# Shaping a nanobody to fit AcpXL

A loop phenylalanine stood out in the binding site on the acyl carrier protein AcpXL, with the CDR3 of the starting nanobody gathered around its ring. Nearby lay a helical surface that mixed hydrophobic side chains with glutamates. Every structure and outcome described here was predicted by computer, and none was measured.

Target sequence: MSDSVKDSIEDRVVAILAEQALLDPSEIRRDASPADLGVDSLGLVEVVFALEEAFDIQIPFNANDPAQKDAARPDFDISTVDSLVQAVKALVAAREQL

Starting nanobody: EVQLVESGGGLVQPGGSLRLSCTTSTSIFRFYSMGWYRQAPGKQRELVASINPRGRTRYADSMKGRFTISRDNARNTVFLEMNNLTTEDTAVYYCNARYVDDDFSLETYWGQGTQVTVSS

The two are predicted to dock like this:
Amino acid sequence: MSDSVKDSIEDRVVAILAEQALLDPSEIRRDASPADLGVDSLGLVEVVFALEEAFDIQIPFNANDPAQKDAARPDFDISTVDSLVQAVKALVAAREQL
Amino acid sequence: EVQLVESGGGLVQPGGSLRLSCTTSTSIFRFYSMGWYRQAPGKQRELVASINPRGRTRYADSMKGRFTISRDNARNTVFLEMNNLTTEDTAVYYCNARYVDDDFSLETYWGQGTQVTVSS
């Protein structure tokens, strides 16, 4: 039973966040931000890597010209747990339509 | 601004090996995820390998143990060791850096690329 895991995308994203935040998955509120969970910039780099590994996806990062090209916010919304879950679902769906 | 300089590409025969290097200009290299991507003529750029700040690695399935990514934080350098090369590995190989800033913005930087040609 120890390796029987729900396969929903939400459960997997929450588990990854919980491990990085050193919290139990049940403590992860969907309206929380990464900062609310105690996840800093480095921790979020590690969460993104873990998500890419877990879902075999490629998370988009912004180009490195903030003076001119940074007119739009990132395509991958990480402002809350819920927005992160929805963004991962969108990337998984797009990959499966290949 | 992060600048990435690749080296180590060249011409090699099938079955041969190469080691690519990518040196970065940042003093905070140890906080970046680093990666190698490649682009063959007429194809899209694809992930080859990546390595996070803690040293965990991820590889595209087609590399199947032939390639090894590693990092040397003291020299701000990431490496790609490529073994048992085939003509299908011919491509421009790009170094990539990924960073999350304090506003939680996901930022990336790319190198200029280094050519790898596998030909008999």
């Amino acid at each position: 039973m120890s390796d029987s895991v729900k396969d929903s995308i939400e459960d997997r994203v929450v588990a990854i966040l919980a491990e990085q935040a050193l919290l139990d998955p049940s403590e992860i509120r969907r309206d929380a931000s990464p900062a609310d969970l105690g996840v800093d910039s480095l921790g979020l780099v590690e969460v993104v890597f873990a998500l890419e590994e877990a879902f075999d996806i490629q998370i988009p990062f912004n180009a490195n010209d903030p003076a001119q090209k940074d007119a739009a916010r990132p395509d991958f919304d990480i402002s809350t747990v819920d927005s992160l879950v929805q963004a991962v679902k969108a990337l998984v769906a797009a990959r499966e339509q290949l | 601004e992060v600048q990435l300089v690749e080296s180590g590409g060249g011409l090699v025969q099938p079955g041969g090996s190469l080691r690519l290097s990518c040196t970065t200009s940042t003093s905070i290299f140890r906080f970046y995820s680093m990666g190698w991507y490649r682009q063959a003529p007429g194809k899209q750029r694809e992930l080859v390998a990546s390595i996070n700040p803690r040293g965990r690695t991820r590889y595209a399935d087609s590399m199947k143990g032939r390639f090894t990514i590693s990092r040397d934080n003291a020299r701000n350098t990431v490496f790609l060791e490529m073994n048992n090369l085939t003509t299908e590995d011919t491509a421009v190989y790009y170094c990539n850096a990924r960073y999350v800033d304090d506003d939680f913005s996901l930022e990336t930087y790319w190198g200029q690329g280094t050519q790898v040609t596998v030909s008999s």

Numbering runs sequentially along each chain and follows no antibody scheme.

## Step 1: F104Y/Y109R

The CDR3 mutations F104Y/Y109R gave a predicted gain, and this variant became the current lead. Like the phenylalanine it replaced, Tyr104 lay against target Pro34, Ala35, Asp40 and Leu44. It gave up target Ser41 but added a hydrogen bond to the Val39 backbone. Arg109 simply inherited the contact with target Asn64. The new hydroxyl may have helped, though neither mutation was tested alone.

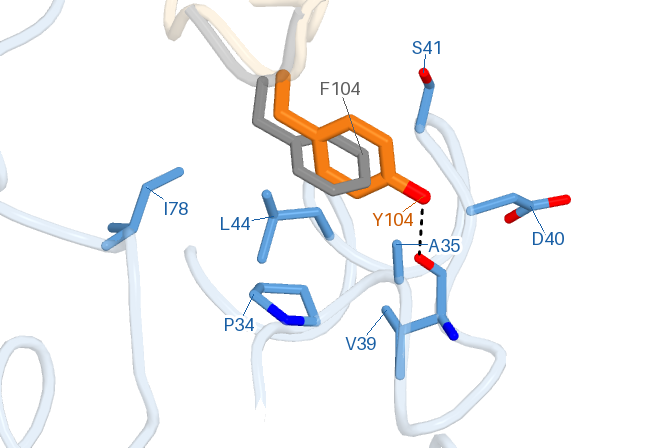
F104Y near target Pro34, Val39 and Leu44, with the old side chain gray, the new one orange and target residues blue. In every panel, a dashed line is a polar contact in that particular model; the discussion ignores those that don't recur across predictions.

## Step 2: R56Y/R98M/Y104M/R109F

With R56Y in CDR2 and R98M/Y104M/R109F in CDR3, the modelled interaction got much weaker, and no reliable pose emerged. In the lead, Arg56 and Arg98 had formed salt bridges with target Glu53 and Glu52, respectively. Removing positive charge opposite an acidic surface was one plausible cause, and losing the binder's Tyr104 ring another.

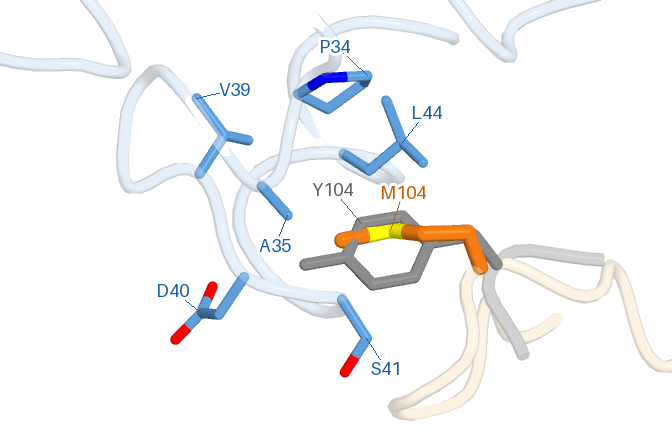
Y104M beside target Pro34, Ala35, Val39 and Leu44.

## Step 3: Y104I/L106F

The CDR3 pair Y104I/L106F underperformed in silico. Ile104 retained only target Leu44, losing the tyrosine's broader packing and hydrogen bond. Phe106 reached target Leu44 and Val48 but left Phe76, and binder Arg58 lost its salt bridge to target Glu52. Isoleucine may have been too short to cover the surface that a ring had occupied.

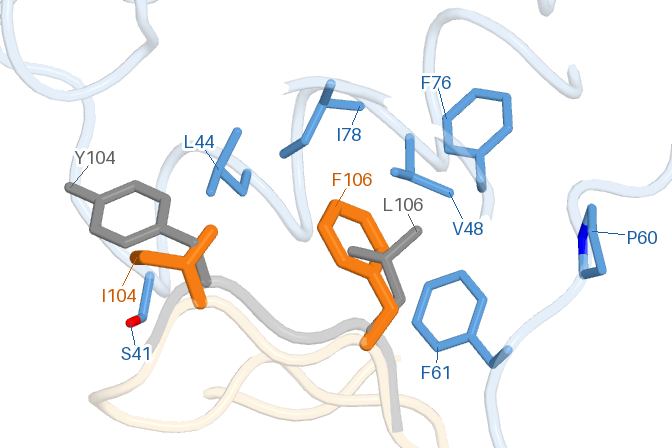
L106F and Y104I among target Leu44, Val48, Phe61, Phe76 and Ile78.

## Step 4: R98A/S105Y

A large predicted loss followed R98A/S105Y in CDR3, and the binder could not be placed with confidence. Arg98 had paired with target Glu52, hydrogen-bonded to the Ile59 backbone and rested on Phe61, a combination beyond alanine's reach. That loss could account for the result, but Ser105, which had bonded to target Asn62, was replaced too.

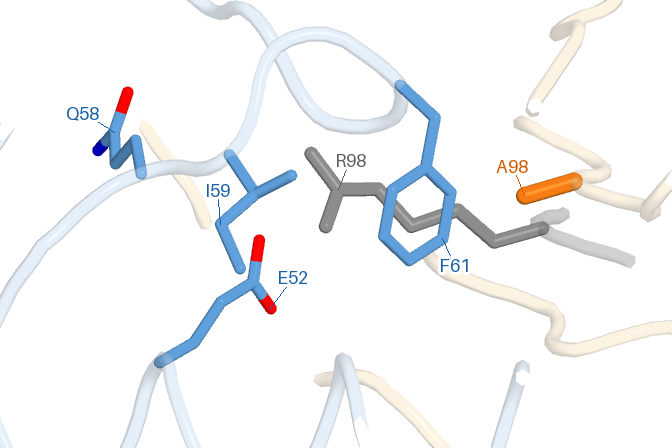
R98A opposite target Glu52, Ile59 and Phe61.

## Step 5: I51Y/Y104I/S105Q/R109F

Combining I51Y in CDR2 with Y104I/S105Q/R109F in CDR3 was predicted to impair binding severely. Binder Ile51 had only grazed target Phe49, whereas Tyr104 and Ser105 had supplied hydrogen bonds and Arg109 had touched target Asn64. Losing the ring at position 104 may again have contributed, but without a dependable pose the cause stayed open.

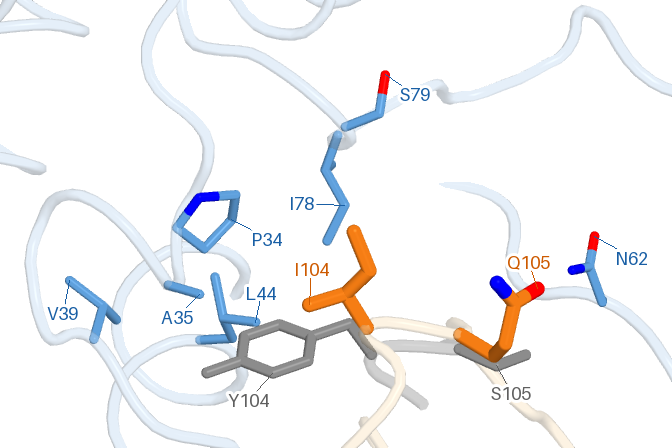
Y104I and S105Q with target Pro34, Leu44, Asn62 and Ile78.

## Step 6: F31Y/Y99K/T108Y/R109Y

The variant carrying F31Y in CDR1 and Y99K/T108Y/R109Y in CDR3 fell far behind the current lead in silico. Tyr31 still met target Leu42, and Lys99 stayed peripheral. Thr108 had paired its backbone with that of target Asn62, but Tyr108 lost this bond and lay against Pro60 and Arg73 instead. Tyr109 made no lasting contact, and binder Arg98 came off target Phe61. The bulk at position 108 probably disturbed the fit between the loops.

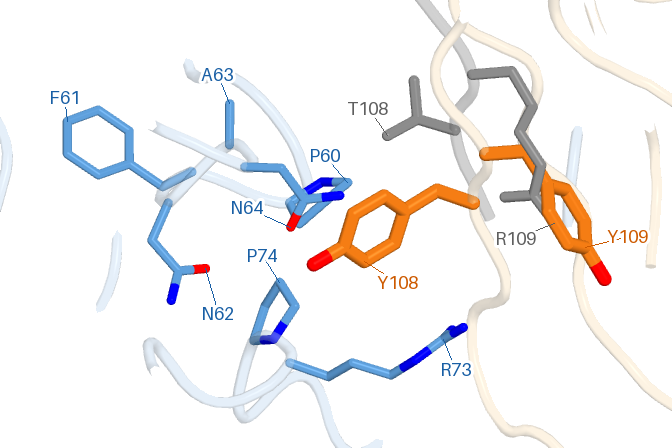
T108Y and R109Y near target Pro60, Asn62, Asn64 and Arg73.

## Step 7: F31M/S33P/N52W/L106F

F31M/S33P/N52W/L106F, spanning all three CDRs, produced a large predicted loss and an uncertain pose. In the lead, Phe31 had touched target Leu42, Asn52 had bonded to Glu46, and Leu106 had nestled against Phe61. Proline might have strained CDR1, or tryptophan crowded the target helix, but these effects could not be separated.

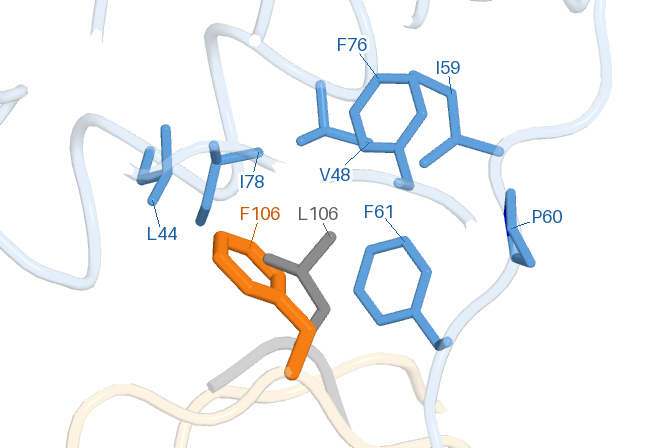
L106F, with the variant overlaid on the earlier design's pose, among target Val48, Phe61, Phe76 and Ile78.

## Step 8: S33I/V100I/T108S/R109Y

With S33I in CDR1 and V100I/T108S/R109Y in CDR3, the modelled interaction got stronger, and this variant became the current lead. Ser33 had scarcely reached target Val45 and Phe49, whereas Ile33 packed against both. Ile100 kept target Leu44 and Val45 while trading Ser41 for Phe61. Ser108 shed threonine's packing but extended the backbone pairing from target Asn62 to Asn64, which also touched the binder's restored Tyr109 and newly bonded to its Glu107.

Fuller hydrophobic coverage and longer backbone pairing plausibly outweighed the losses, which included binder Arg58's salt bridge to target Glu52. No single mutation could be given the credit.

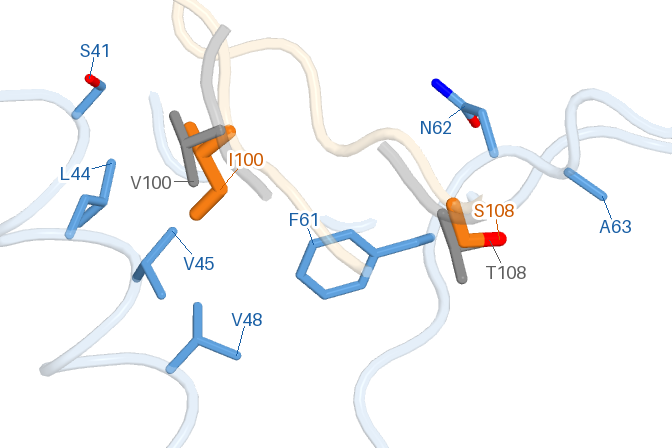
V100I and T108S beside target Leu44, Val45, Phe61 and Asn62.

## Step 9: I33L/N52T/Y104F/E107L

Predicted binding held about level after I33L/N52T/Y104F/E107L, so the lead was kept. Leu33 in CDR1 still covered target Val45 and Phe49, and Thr52 in CDR2 still bonded to Glu46. In CDR3, Phe104 preserved the ring's packing without the hydrogen bonds to the target's Ala35 and Val39 backbones, while Leu107 lost the bond to Asn64. This suggested that the ring at position 104 mattered more than its hydroxyl.

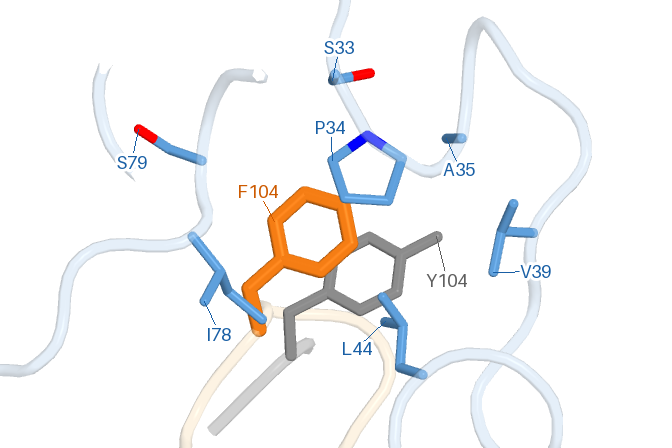
Y104F near target Pro34, Ala35, Val39, Leu44 and Ile78.

## Step 10: P53K/E107Y

P53K/E107Y, in CDR2 and CDR3, was predicted to impair binding. Pro53 had fitted against target Leu42, Val45 and Glu46, but Lys53 touched only Glu46 and formed no salt bridge. Tyr107 exchanged a hydrogen bond to target Asn64 for packing against Ala63 and Asn64. Losing proline's compact hydrophobic contact was a likely contributor.

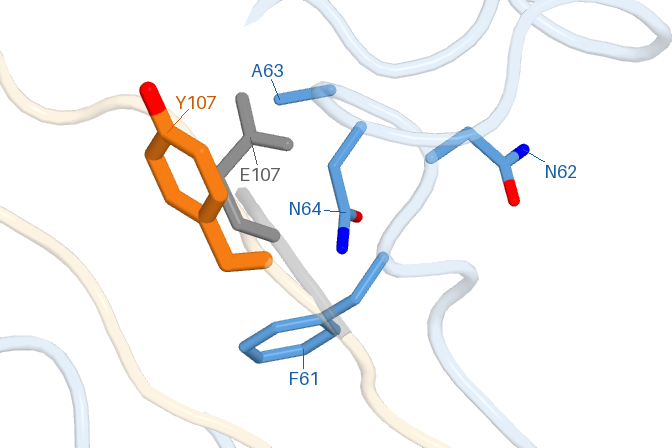
E107Y alongside target Phe61, Asn62, Ala63 and Asn64.

## Step 11: N52D/D102L

N52D/D102L, also in CDR2 and CDR3, made little difference in silico and was not carried forward. Asp52 stayed against target Phe49 but lost the hydrogen bond to Glu46, as expected between carboxylates. Position 102 only skimmed target Ser41 in either form. Binder Arg56 also lost its salt bridge to target Glu53, hinting that this pairing was dispensable.

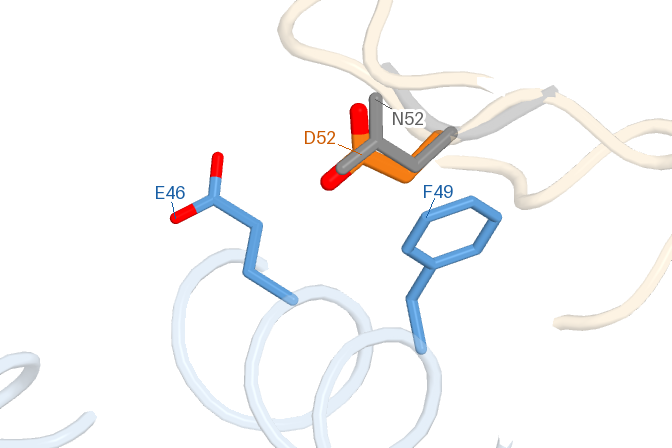
N52D next to target Glu46 and Phe49.

## Step 12: F31W/I33T

The CDR1 pair F31W/I33T weakened the modelled interaction sharply. Trp31 maintained the contact with target Leu42, while Thr33 kept Phe49 but lost Val45. Since leucine had been tolerated at position 33, a smaller, polar residue seemed a poor match for this hydrophobic patch. The contact changes were modest for so large a drop, however, and tryptophan's bulk may have contributed.

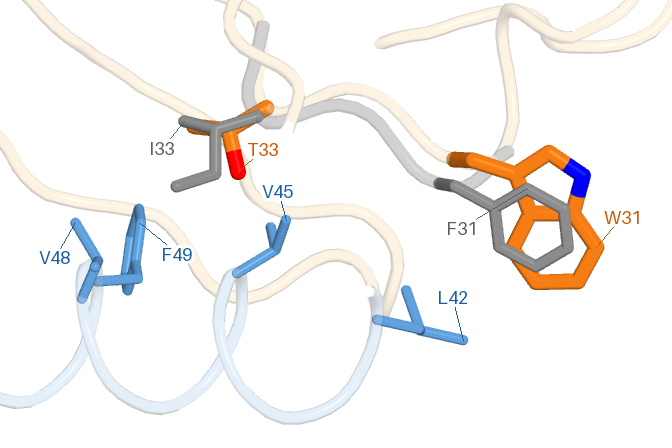
I33T and F31W facing target Leu42, Val45, Val48 and Phe49.

## Step 13: N52P/R54S

The CDR2 mutations N52P/R54S brought neither a predicted gain nor a loss, leaving the lead in place. Pro52 packed against target Glu46 and Phe49 but could not donate asparagine's hydrogen bond. Ser54 now bonded to target Glu46, which the arginine had only leaned on, and this may have compensated.

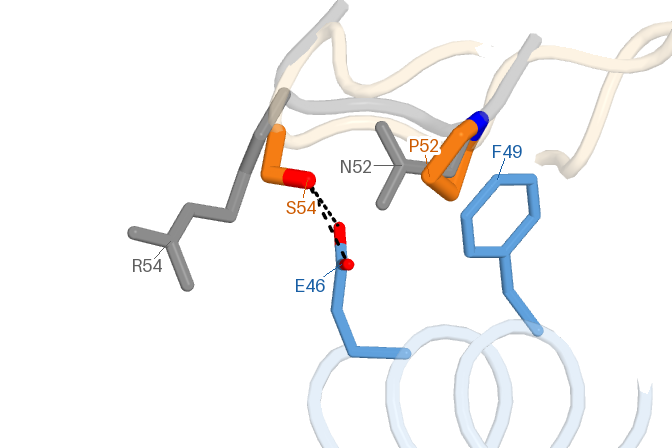
N52P and R54S beside target Glu46 and Phe49.

## Step 14: T57P/R98L/Y99S/L106W

T57P in CDR2 together with R98L/Y99S/L106W in CDR3 underperformed by a wide margin in silico, and the binder shifted on the target. Its positions 57 and 99 had made only marginal contact. Leu98 kept target Phe61 but lacked arginine's links to Glu52 and Ile59, while Trp106 lost Phe76, Ile78 and the backbone pairing with Asn62. Disturbing both anchors probably caused the shift, in which binder Ile33 also left target Val45.

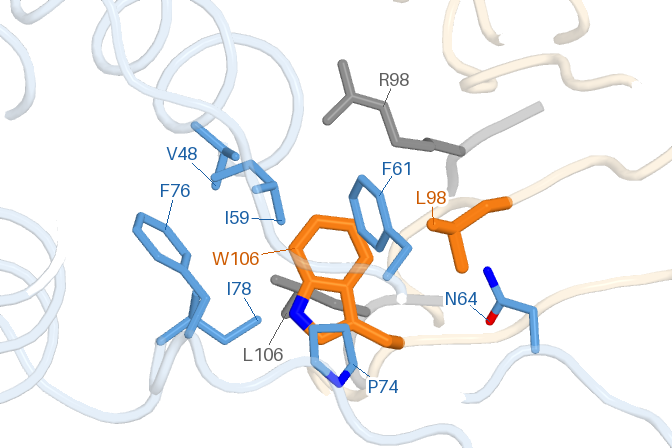
L106W and R98L among target Val48, Ile59, Phe61 and Pro74.

## Step 15: T57W/L106W

A predicted loss came with T57W/L106W, in CDR2 and CDR3. Trp57 stayed at the fringe of the interface. Trp106 kept leucine's hydrophobic partners and added target Val48 and Ile59, yet its backbone again failed to pair with Asn62. Binder Glu107 lost its bond to target Asn64 as well. The larger ring seemed to gain packing at the expense of loop alignment.

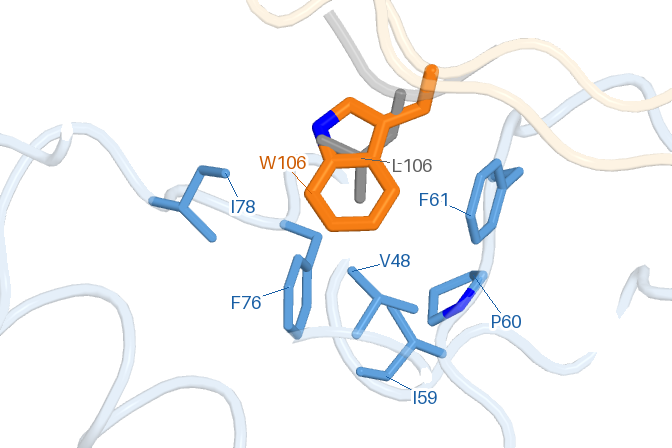
L106W among target Val48, Ile59, Phe61, Phe76 and Ile78.

## Step 16: R58E/L106V

R58E/L106V was predicted to impair binding greatly and yielded no trustworthy pose. In CDR2, Arg58 had packed against target Phe49 and Glu52, formed a salt bridge with Asp56 and bonded to the Ile57 backbone. Glutamate was probably repelled by this acidic patch, although the shorter Val106 in CDR3 may also have left a gap.

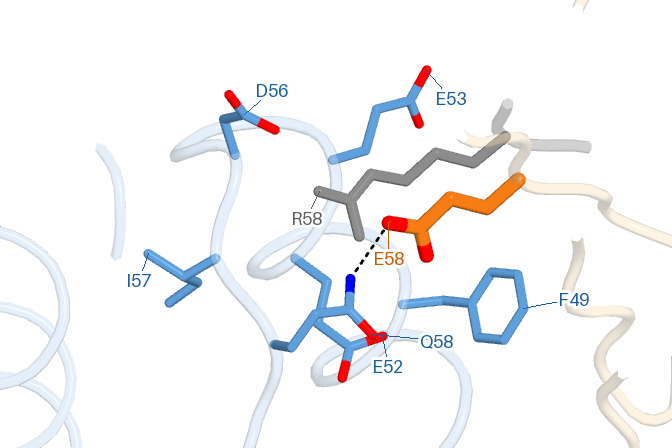
R58E opposite target Phe49, Glu52, Asp56 and Ile57.

## The resulting design

The best design came from step 8 and far outperformed the starting nanobody in silico. It carried S33I/V100I/F104Y/T108S, with position 109 back at its original tyrosine.

Final sequence: EVQLVESGGGLVQPGGSLRLSCTTSTSIFRFYIMGWYRQAPGKQRELVASINPRGRTRYADSMKGRFTISRDNARNTVFLEMNNLTTEDTAVYYCNARYIDDDYSLESYWGQGTQVTVSS

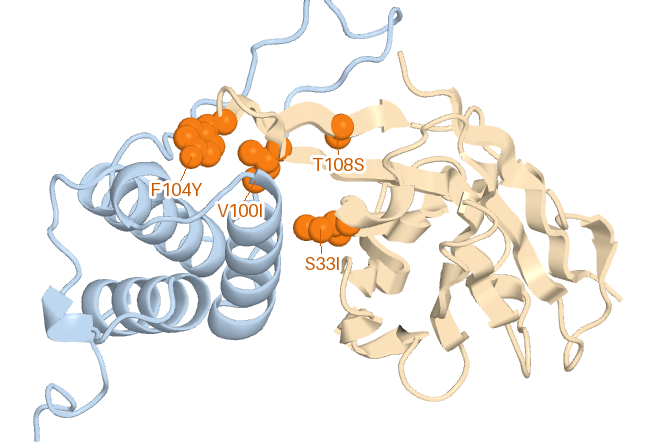
The whole final complex, with the target pale blue, the binder pale orange and the side chains changed from the start as orange spheres.

## What AcpXL wanted from a binder

The predictions favored medium-sized hydrophobic side chains at the center: isoleucine or leucine at binder position 33 over target Val45 and Phe49, proline at 53 against Leu42 and Val45, isoleucine at 100 between Leu44 and Phe61, and leucine at 106 against Phe61, Phe76 and Ile78. An aromatic ring suited position 104, beside target Pro34 and Leu44.

Around this center, they favored binder Arg58 and Arg98 facing target Asp56 and Glu52, and a small residue at 108 that let the CDR3 backbone pair with target Asn62 and Asn64. Binder positions 52, 54 and 102 appeared more accommodating.

Because mutations always came in groups, the cautions remained inferences: avoid removing the positive charge at 58 or 98, putting a small polar residue at 33, giving up the ring at 104, or adding bulk at 106 or 108.